The binder covers a mixed surface on the DprA winged helix domain-containing protein: a largely polar helical face, flanked by charged loops, beside a hydrophobic patch formed by a loop and a strand.

Target sequence: MDTTDYMILKAIADLRLASPRADQIATHVRLDAEELEARLGILEMEGYIRTRSGEDIPGVTLPGGIFAASITDRGRKALSGNRWQ

The starting design is a helical minibinder of 94 residues: SLSLEELKEKVSKIEDEVDRLDVLIAAAIAQGYSFEEIEDVVKELLEVAKDKDELEEAKNSLEYKVDNGDFKTEEEREEVRSKITEYLDEKINQ

Predicted complex (target, then binder):
């Protein structure tokens, strides 16, 4: 997990919403939509998050269909493990 | 590019009323609508929140949009923040 992926994971955990939307995450980390979606896909494949896809809403849904993400227990542990980095 | 009616149609499948209105606000801002143009939707979001947890979620989401939104001036940002606080106070004091 690189620094950018860590910041994405931290943003998802720190946004005090039940299910942070992709547009909220993107604004928080200031990444373009294509880069954010690629990184979210990898974080989900590695088990750090779960993504939710659905409605194609301009400015909200990412280009590949990701609408929201939530952090998993594995993701929360990864944030704790990177404390000294 | 999309009208508010077109955006309302796109979010219509979201079953949770608070979430649906929050997404509508986010989509409208992304289309370049001003706070003044969507003020009634913001008020409705705060009205439909049924308990303190939903109201706090709505409040946090609106504050995030104000904090990270593109305003012409910081005076405009603070004016919108003040209006949201005023609507919250009215809701709490009902």
């Amino acid at each position: 997990m690189d620094t950018t992926d860590y910041m994405i994971l931290k943003a998802i955990a720190d946004l005090r919403l039940a299910s942070p939307r992709a547009d909220q995450i993107a604004t928080h980390v200031r990444l373009d939509a294509e880069e954010l979606e690629a990184r979210l896909g990898i974080l989900e494949m590695e088990g750090y998050i779960r993504t939710r896809s659905g409605e194609d809403i301009p400015g909200v849904t990412l280009p590949g269909g990701i609408f929201a993400a939530s952090i998993t227990d594995r993701g929360r542990k990864a944030l704790s493990g990177n404390r000294w980095q | 590019s999309l009208s508010l009616e077109e955006l309302k149609e796109k979010v219509s499948k979201i079953e949770d009323e608070v979430d649906r209105l929050d997404v509508l606000i986010a989509a409208a801002i992304a289309q370049g609508y001003s706070f003044e143009e969507i003020e009634d939707v913001v008020k409705e979001l705060l009205e439909v929140a049924k308990d303190k947890d939903e109201l706090e979620e709505a409040k946090n989401s609106l504050e995030y949009k104000v904090d990270n939104g593109d305003f012409k001036t910081e005076e405009e940002r603070e004016e919108v923040r003040s209006k949201i606080t005023e609507y919250l106070d009215e809701k709490i004091n009902q």

All structures and outcomes here are computed predictions, and none has been measured at the bench. Each variant is built on the current lead and compared with it. Initially that is the starting design, which cannot be placed reliably on the target, so its residues have no contacts to assign.

## Variant 1: Tyr64Trp

Tyr64, in the binder's fourth helix, takes a larger aromatic ring. Predicted binding is about the same, and the substitution is not kept. Trp64 is modelled against target Leu15, Gln24, Thr27 and His28, but these contacts bring no clear advantage.

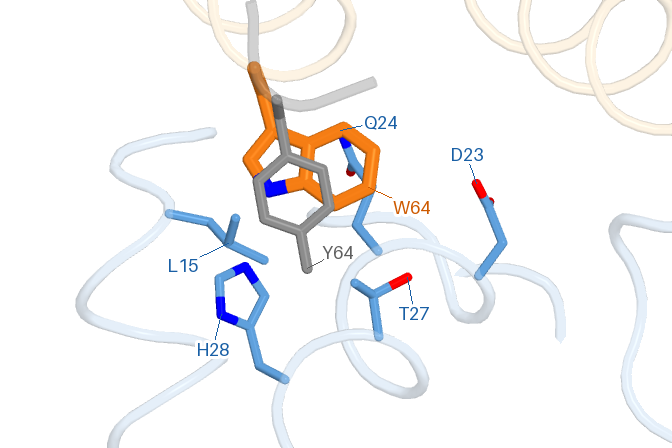
Tyr64Trp, with the old side chain in gray, the new one in orange, and target Leu15, Asp23, Gln24, Thr27 and His28 in blue. Only one of the repeated predictions is pictured each time, with dashes for its possible hydrogen bonds; the text goes by what most predictions agree on, which may be fewer bonds.

## Variant 2: Glu56Trp + Asn60Tyr

Two polar residues, a turn apart on the fourth helix, become aromatic. The computed effect is neutral. The binder's placement stays uncertain, suggesting that extra aromatic surface here is not enough to anchor it.

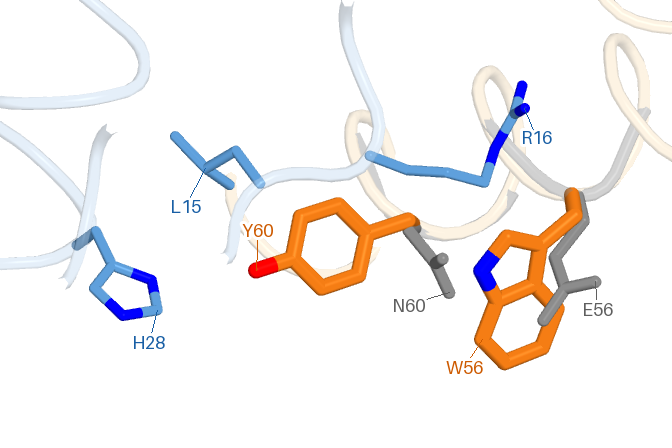
Glu56Trp + Asn60Tyr near target Leu15, Arg16 and His28, with the old binder overlaid on the new pose.

## Variant 3: Glu57Asp + Asn60Asp

On the same helix, one acid is shortened and an amide becomes an acid. The variant performs on a par with the current lead in silico. No dependable docking emerges to show what either aspartate does.

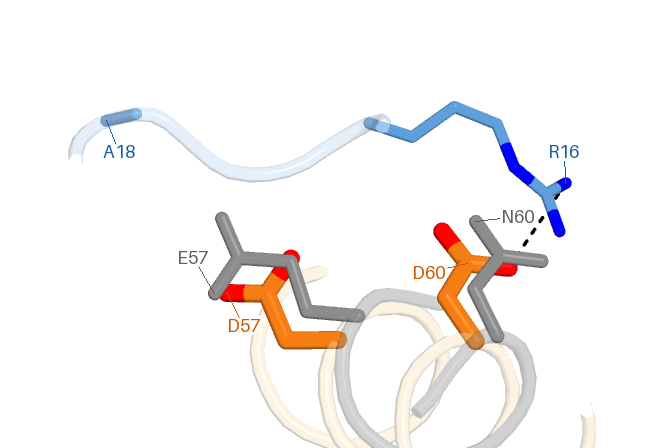
Glu57Asp + Asn60Asp with target Arg16 and Ala18.

## Variant 4: Ala27Met + Gln31Phe + Asn60Gln

The binder's second helix gains two large hydrophobic side chains, while Asn60 lengthens by one carbon. Together they are predicted to diminish binding. Neither design docks convincingly, so contacts cannot explain the decline.

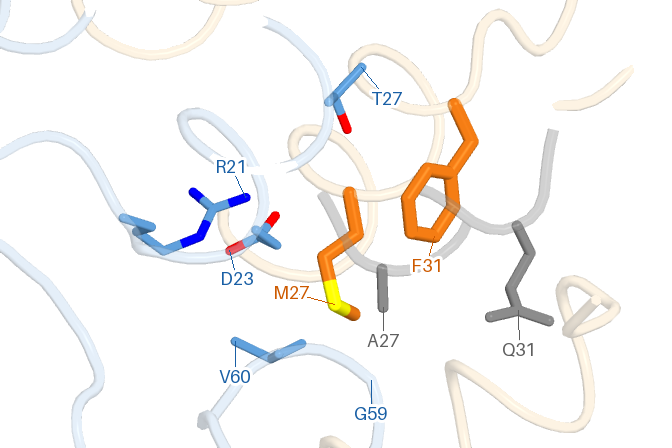
Ala27Met + Gln31Phe near target Arg21, Asp23, Thr27, Gly59 and Val60, with the old binder overlaid on the new pose.

## Variant 5: Val23Leu + Asn60Asp

Val23, in the second helix, grows by a carbon, and Asn60 again takes a negative charge. Predicted binding hardly moves. The orientation remains unresolved, and the starting design is still the current lead.

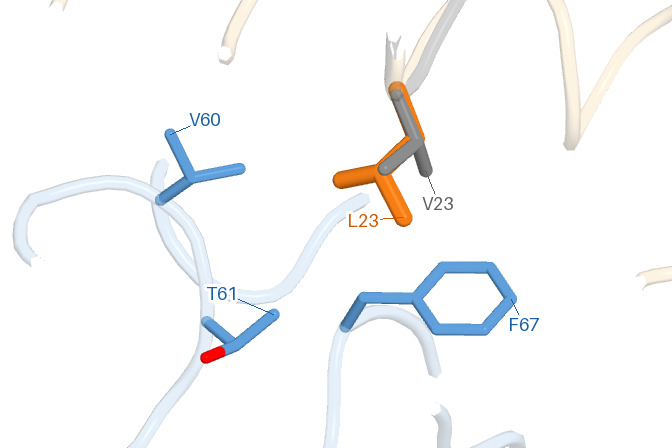
Val23Leu near target Val60, Thr61 and Phe67, with the old binder overlaid on the new pose.

## Variant 6: Lys10Met + Ala27Lys + Tyr64Arg

The first helix loses a positive charge, and the second and fourth each gain one. This combination is computed to be unfavorable. Without a trustworthy complex, the cause stays open.

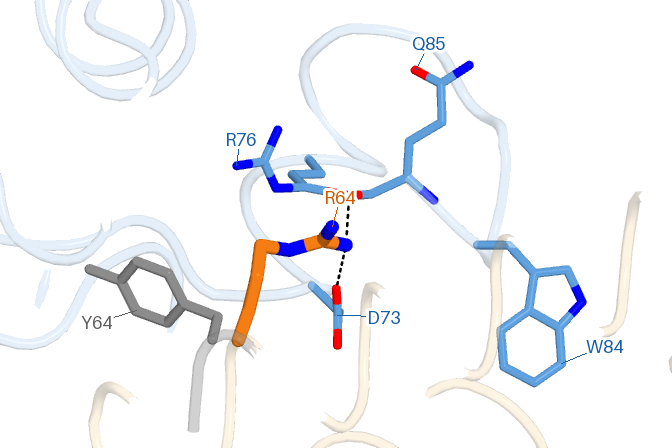
Tyr64Arg near target Asp73, Arg76, Trp84 and Gln85, with the old binder overlaid on the new pose.

## Variant 7: Val23Tyr + Ser61Tyr

Tyrosines replace two small residues, on the second and fourth helices. The pair is predicted to boost binding, and this variant becomes the current lead.

The binder now has a defined position. Tyr23 lies against target Arg21, Val60 and Phe67, hydrogen bonding to Arg21 and the Phe67 backbone. Tyr61 meets target Arg21, Asp23 and Gln24, with a hydrogen bond to Asp23. The rings probably reach surface that the smaller residues could not, though their contributions cannot be separated.

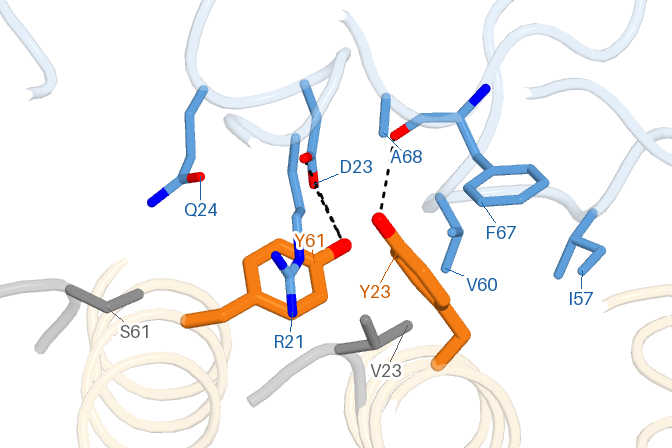
Val23Tyr + Ser61Tyr with target Arg21, Asp23, Gln24, Val60 and Phe67.

## Variant 8: Lys10His + Ala26Ile

In the current lead, Lys10 forms a salt bridge with target Glu55 and rests on target Ile57, while Ala26 just grazes target Val60. The predicted effect of replacing both is strongly negative, and the defined docking disappears. Histidine, shorter and mostly neutral, would probably lose the salt bridge, and isoleucine may crowd the target loop.

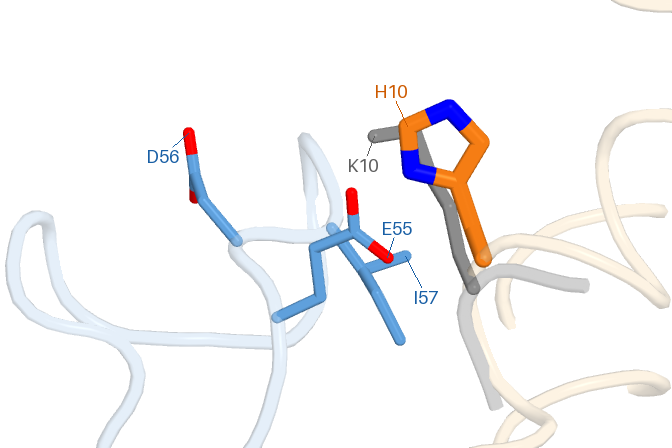
Lys10His overlaid on the earlier pose, beside target Glu55, Asp56 and Ile57.

## Variant 9: Asp22Lys + Tyr64Phe

Binder Asp22 makes a salt bridge with target Arg21. Tyr64 leans on target Asp23 and hydrogen bonds to its backbone and to target Thr27. The variant underperforms badly in silico and has no reliable placement. A lysine facing arginine is a plausible cause, but the tyrosine hydroxyl is removed in the same step.

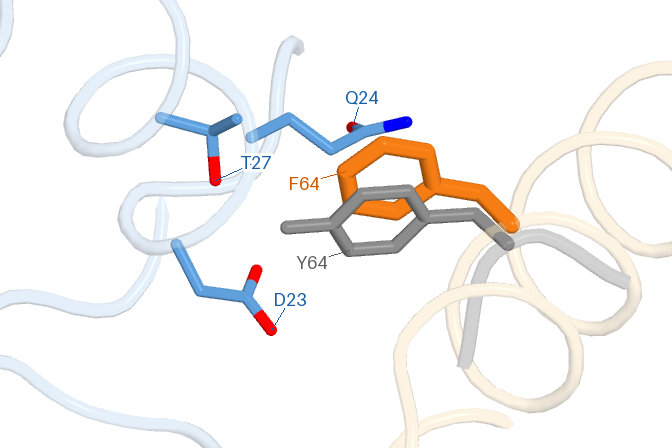
Tyr64Phe overlaid on the earlier pose, beside target Asp23, Gln24 and Thr27.

## Variant 10: Lys10Glu + Tyr61Trp

This reverses the charge facing target Glu55 and enlarges the ring that touches target Arg21, Asp23 and Gln24. It is computed to be highly unfavorable, leaving the complex undefined. The two glutamates may repel, or tryptophan may fail to reproduce the tyrosine's fit and hydrogen bond.

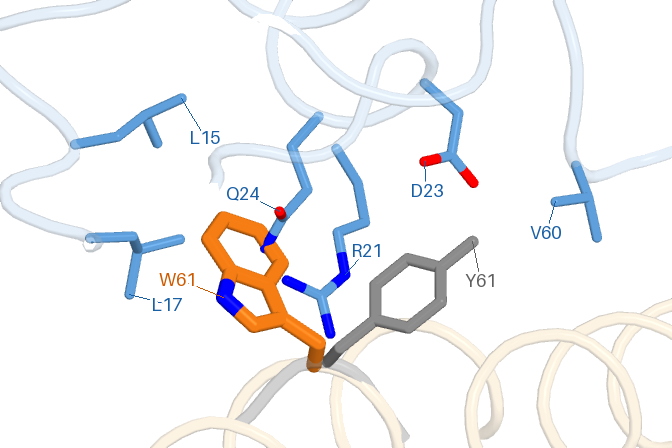
Tyr61Trp overlaid on the earlier pose, among target Leu17, Arg21, Asp23 and Gln24.

## Variant 11: Ile14Val

Ile14, in a binder loop, touches target Phe67. Trimming it by one carbon leaves predicted binding essentially unchanged, and isoleucine stays. Valine still reaches the ring, which may explain the tolerance, although binder Glu57 loses its salt bridge to target Arg21.

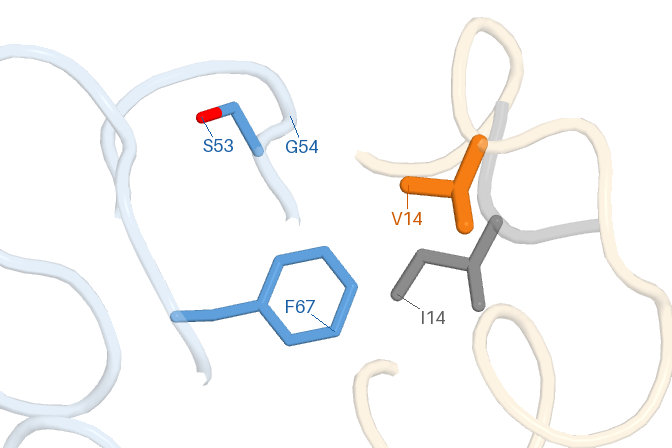
Ile14Val with target Ser53, Gly54 and Phe67.

## Variant 12: Asp22Glu

The acid paired with target Arg21 is lengthened. The predicted effect is neutral, so aspartate is retained. Glu22 keeps the salt bridge, suggesting that charge matters more here than reach.

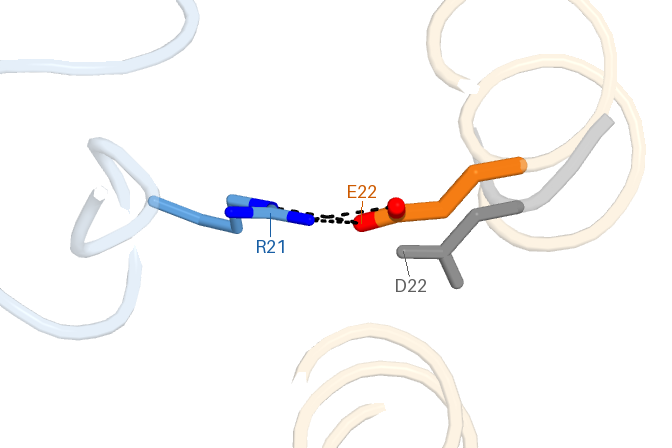
Asp22Glu with target Arg21.

## Variant 13: Leu46Lys + Tyr64Trp

Leu46, in the third helix, has no persistent contact with the target, whereas Tyr64 hydrogen bonds to target Thr27 and the Asp23 backbone. The substitutions are predicted to boost binding greatly, and both pass into the current lead.

Trp64 gives up those hydrogen bonds and lies across target Asp23, Gln24 and Thr27, while Lys46 finds no lasting partner. The broader ring is the likelier contributor, though an indirect effect of Lys46 is possible. Tyr64Trp was neutral in the starting design, so any benefit may depend on the docking established since.

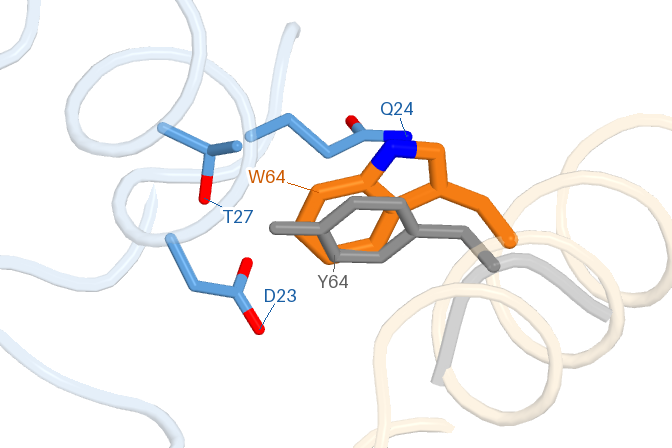
Tyr64Trp with target Asp23, Gln24 and Thr27.

## Variant 14: Tyr23Ile

Binder Tyr23 covers target Arg21, Val60 and Phe67 and hydrogen bonds to the Phe67 backbone. Isoleucine outperforms it in silico and is carried forward.

Ile23 keeps the packing against Val60 and Phe67 without the hydrogen bond. Binder Asp19 gains a salt bridge to target Arg21 and contact with Phe67, while binder Ala30 leaves target Gly59 and binder Glu57 releases Arg21. A compact hydrophobe may suit this patch while letting Asp19 approach the arginine. The similar leucine showed no gain in variant 5, but that design carried Asn60Asp and lacked Tyr61 and Trp64.

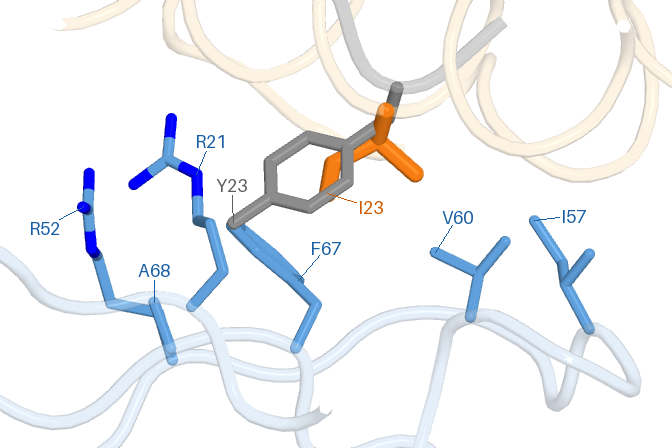
Tyr23Ile with target Arg21, Ile57, Val60 and Phe67.

## Variant 15: Val66Ala + Glu78Lys

Neither Val66, in the fourth helix, nor Glu78, in the fifth, consistently touches the target. Computed binding is much the same, and neither substitution is kept. The new residues also stay out of the interface, which probably accounts for this.

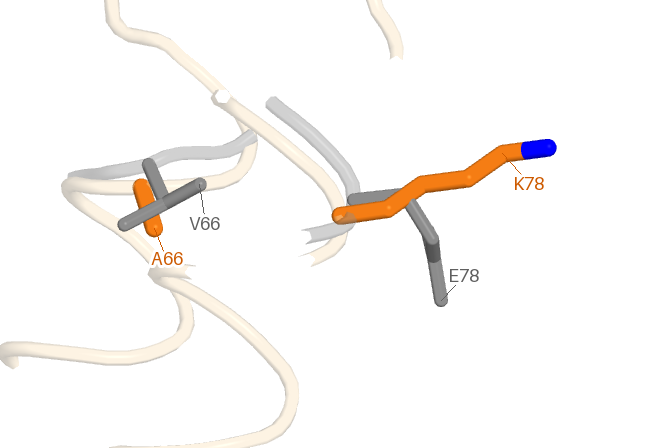
Val66Ala + Glu78Lys, with no target residue close enough to draw.

## Variant 16: Lys10Asn + Trp64Ser

Lys10 engages target Glu55 and Ile57, and Trp64 spans target Asp23, Gln24 and Thr27. Smaller polar residues at both sites are predicted to diminish binding sharply. The binder no longer settles in a reliable position, plausibly because it loses a salt bridge and a broad packing surface at once.

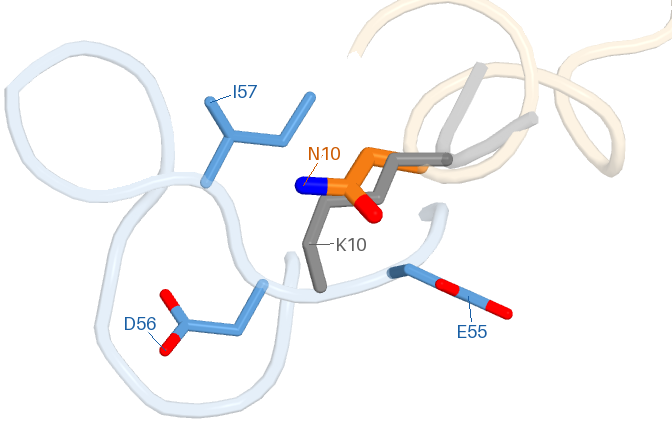
Lys10Asn overlaid on the earlier pose, beside target Glu55, Asp56 and Ile57.

## Variant 17: Val18Phe + Ala26Gly + Ala27Leu

All three sites lie in the second helix. Val18 has no regular target partner, Ala26 brushes target Val60, and Ala27 lightly touches target Ile57 and Val60. The set is computed to be favorable and joins the current lead.

Leu27 packs against target Ile57, while Phe18 and Gly26 make no sustained contact. The binder also shifts: its Lys13 now lies against target Glu55, and its Asp19 and Asp22 against target Arg21. In exchange, Lys10 leaves target Ile57, and Asp19 loses target Phe67 and a salt bridge to target Arg52. Leucine's longer reach may help, but no single substitution can take the credit.

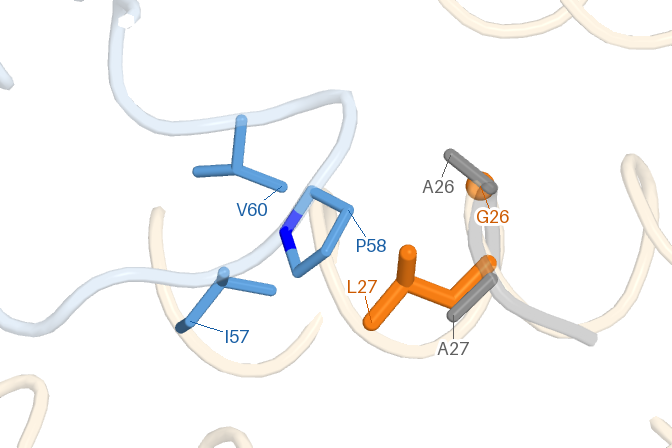
Ala26Gly + Ala27Leu near target Ile57, Pro58 and Val60, with the old binder overlaid on the new pose.

## The overall best design

Variant 17 is the best of the run and far outperforms the start in silico: SLSLEELKEKVSKIEDEFDRLDILIGLAIAQGYSFEEIEDVVKELKEVAKDKDELEEAKNYLEWKVDNGDFKTEEEREEVRSKITEYLDEKINQ

It carries Val18Phe + Val23Ile + Ala26Gly + Ala27Leu + Leu46Lys + Ser61Tyr + Tyr64Trp, and its interface is predicted with confidence.

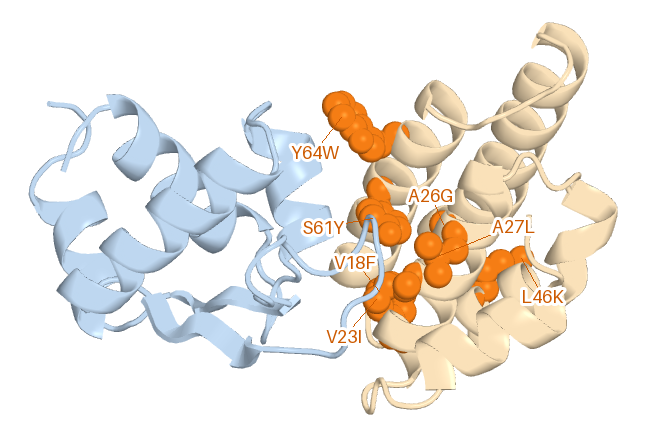
The final complex, with the target pale blue, the binder pale orange and side chains that differ from the start as orange spheres.

## What this target wants

Against the target's helical face, the predictions favor aromatic residues on the binder's fourth helix: a tyrosine at 61 that hydrogen bonds to target Asp23 and covers Gln24, and a tryptophan at 64 over target Thr27. Polar residues surround them in the final model. Binder Asn60 hydrogen bonds to target Thr27 and His28, binder Glu57 to His28, and binder Asp53 pairs with target Arg16.

On the hydrophobic patch, they favor aliphatic side chains: binder Ile23 on target Val60 and Phe67, Ile14 or a valine on Phe67, and Leu27 on target Ile57. Isoleucine over tyrosine at 23 is the only predicted gain traced to a single substitution. The favored charges are complementary, with acids at binder 19 and 22 for target Arg21, and a lysine for target Glu55, supplied first by Lys10 and finally by Lys13.

The predictions argue against placing like charges opposite target Arg21 or Glu55, replacing binder Lys10 or Tyr61, shrinking Trp64, or adding bulk at binder position 26. Each of these warnings comes from combined substitutions, so the individual costs remain uncertain.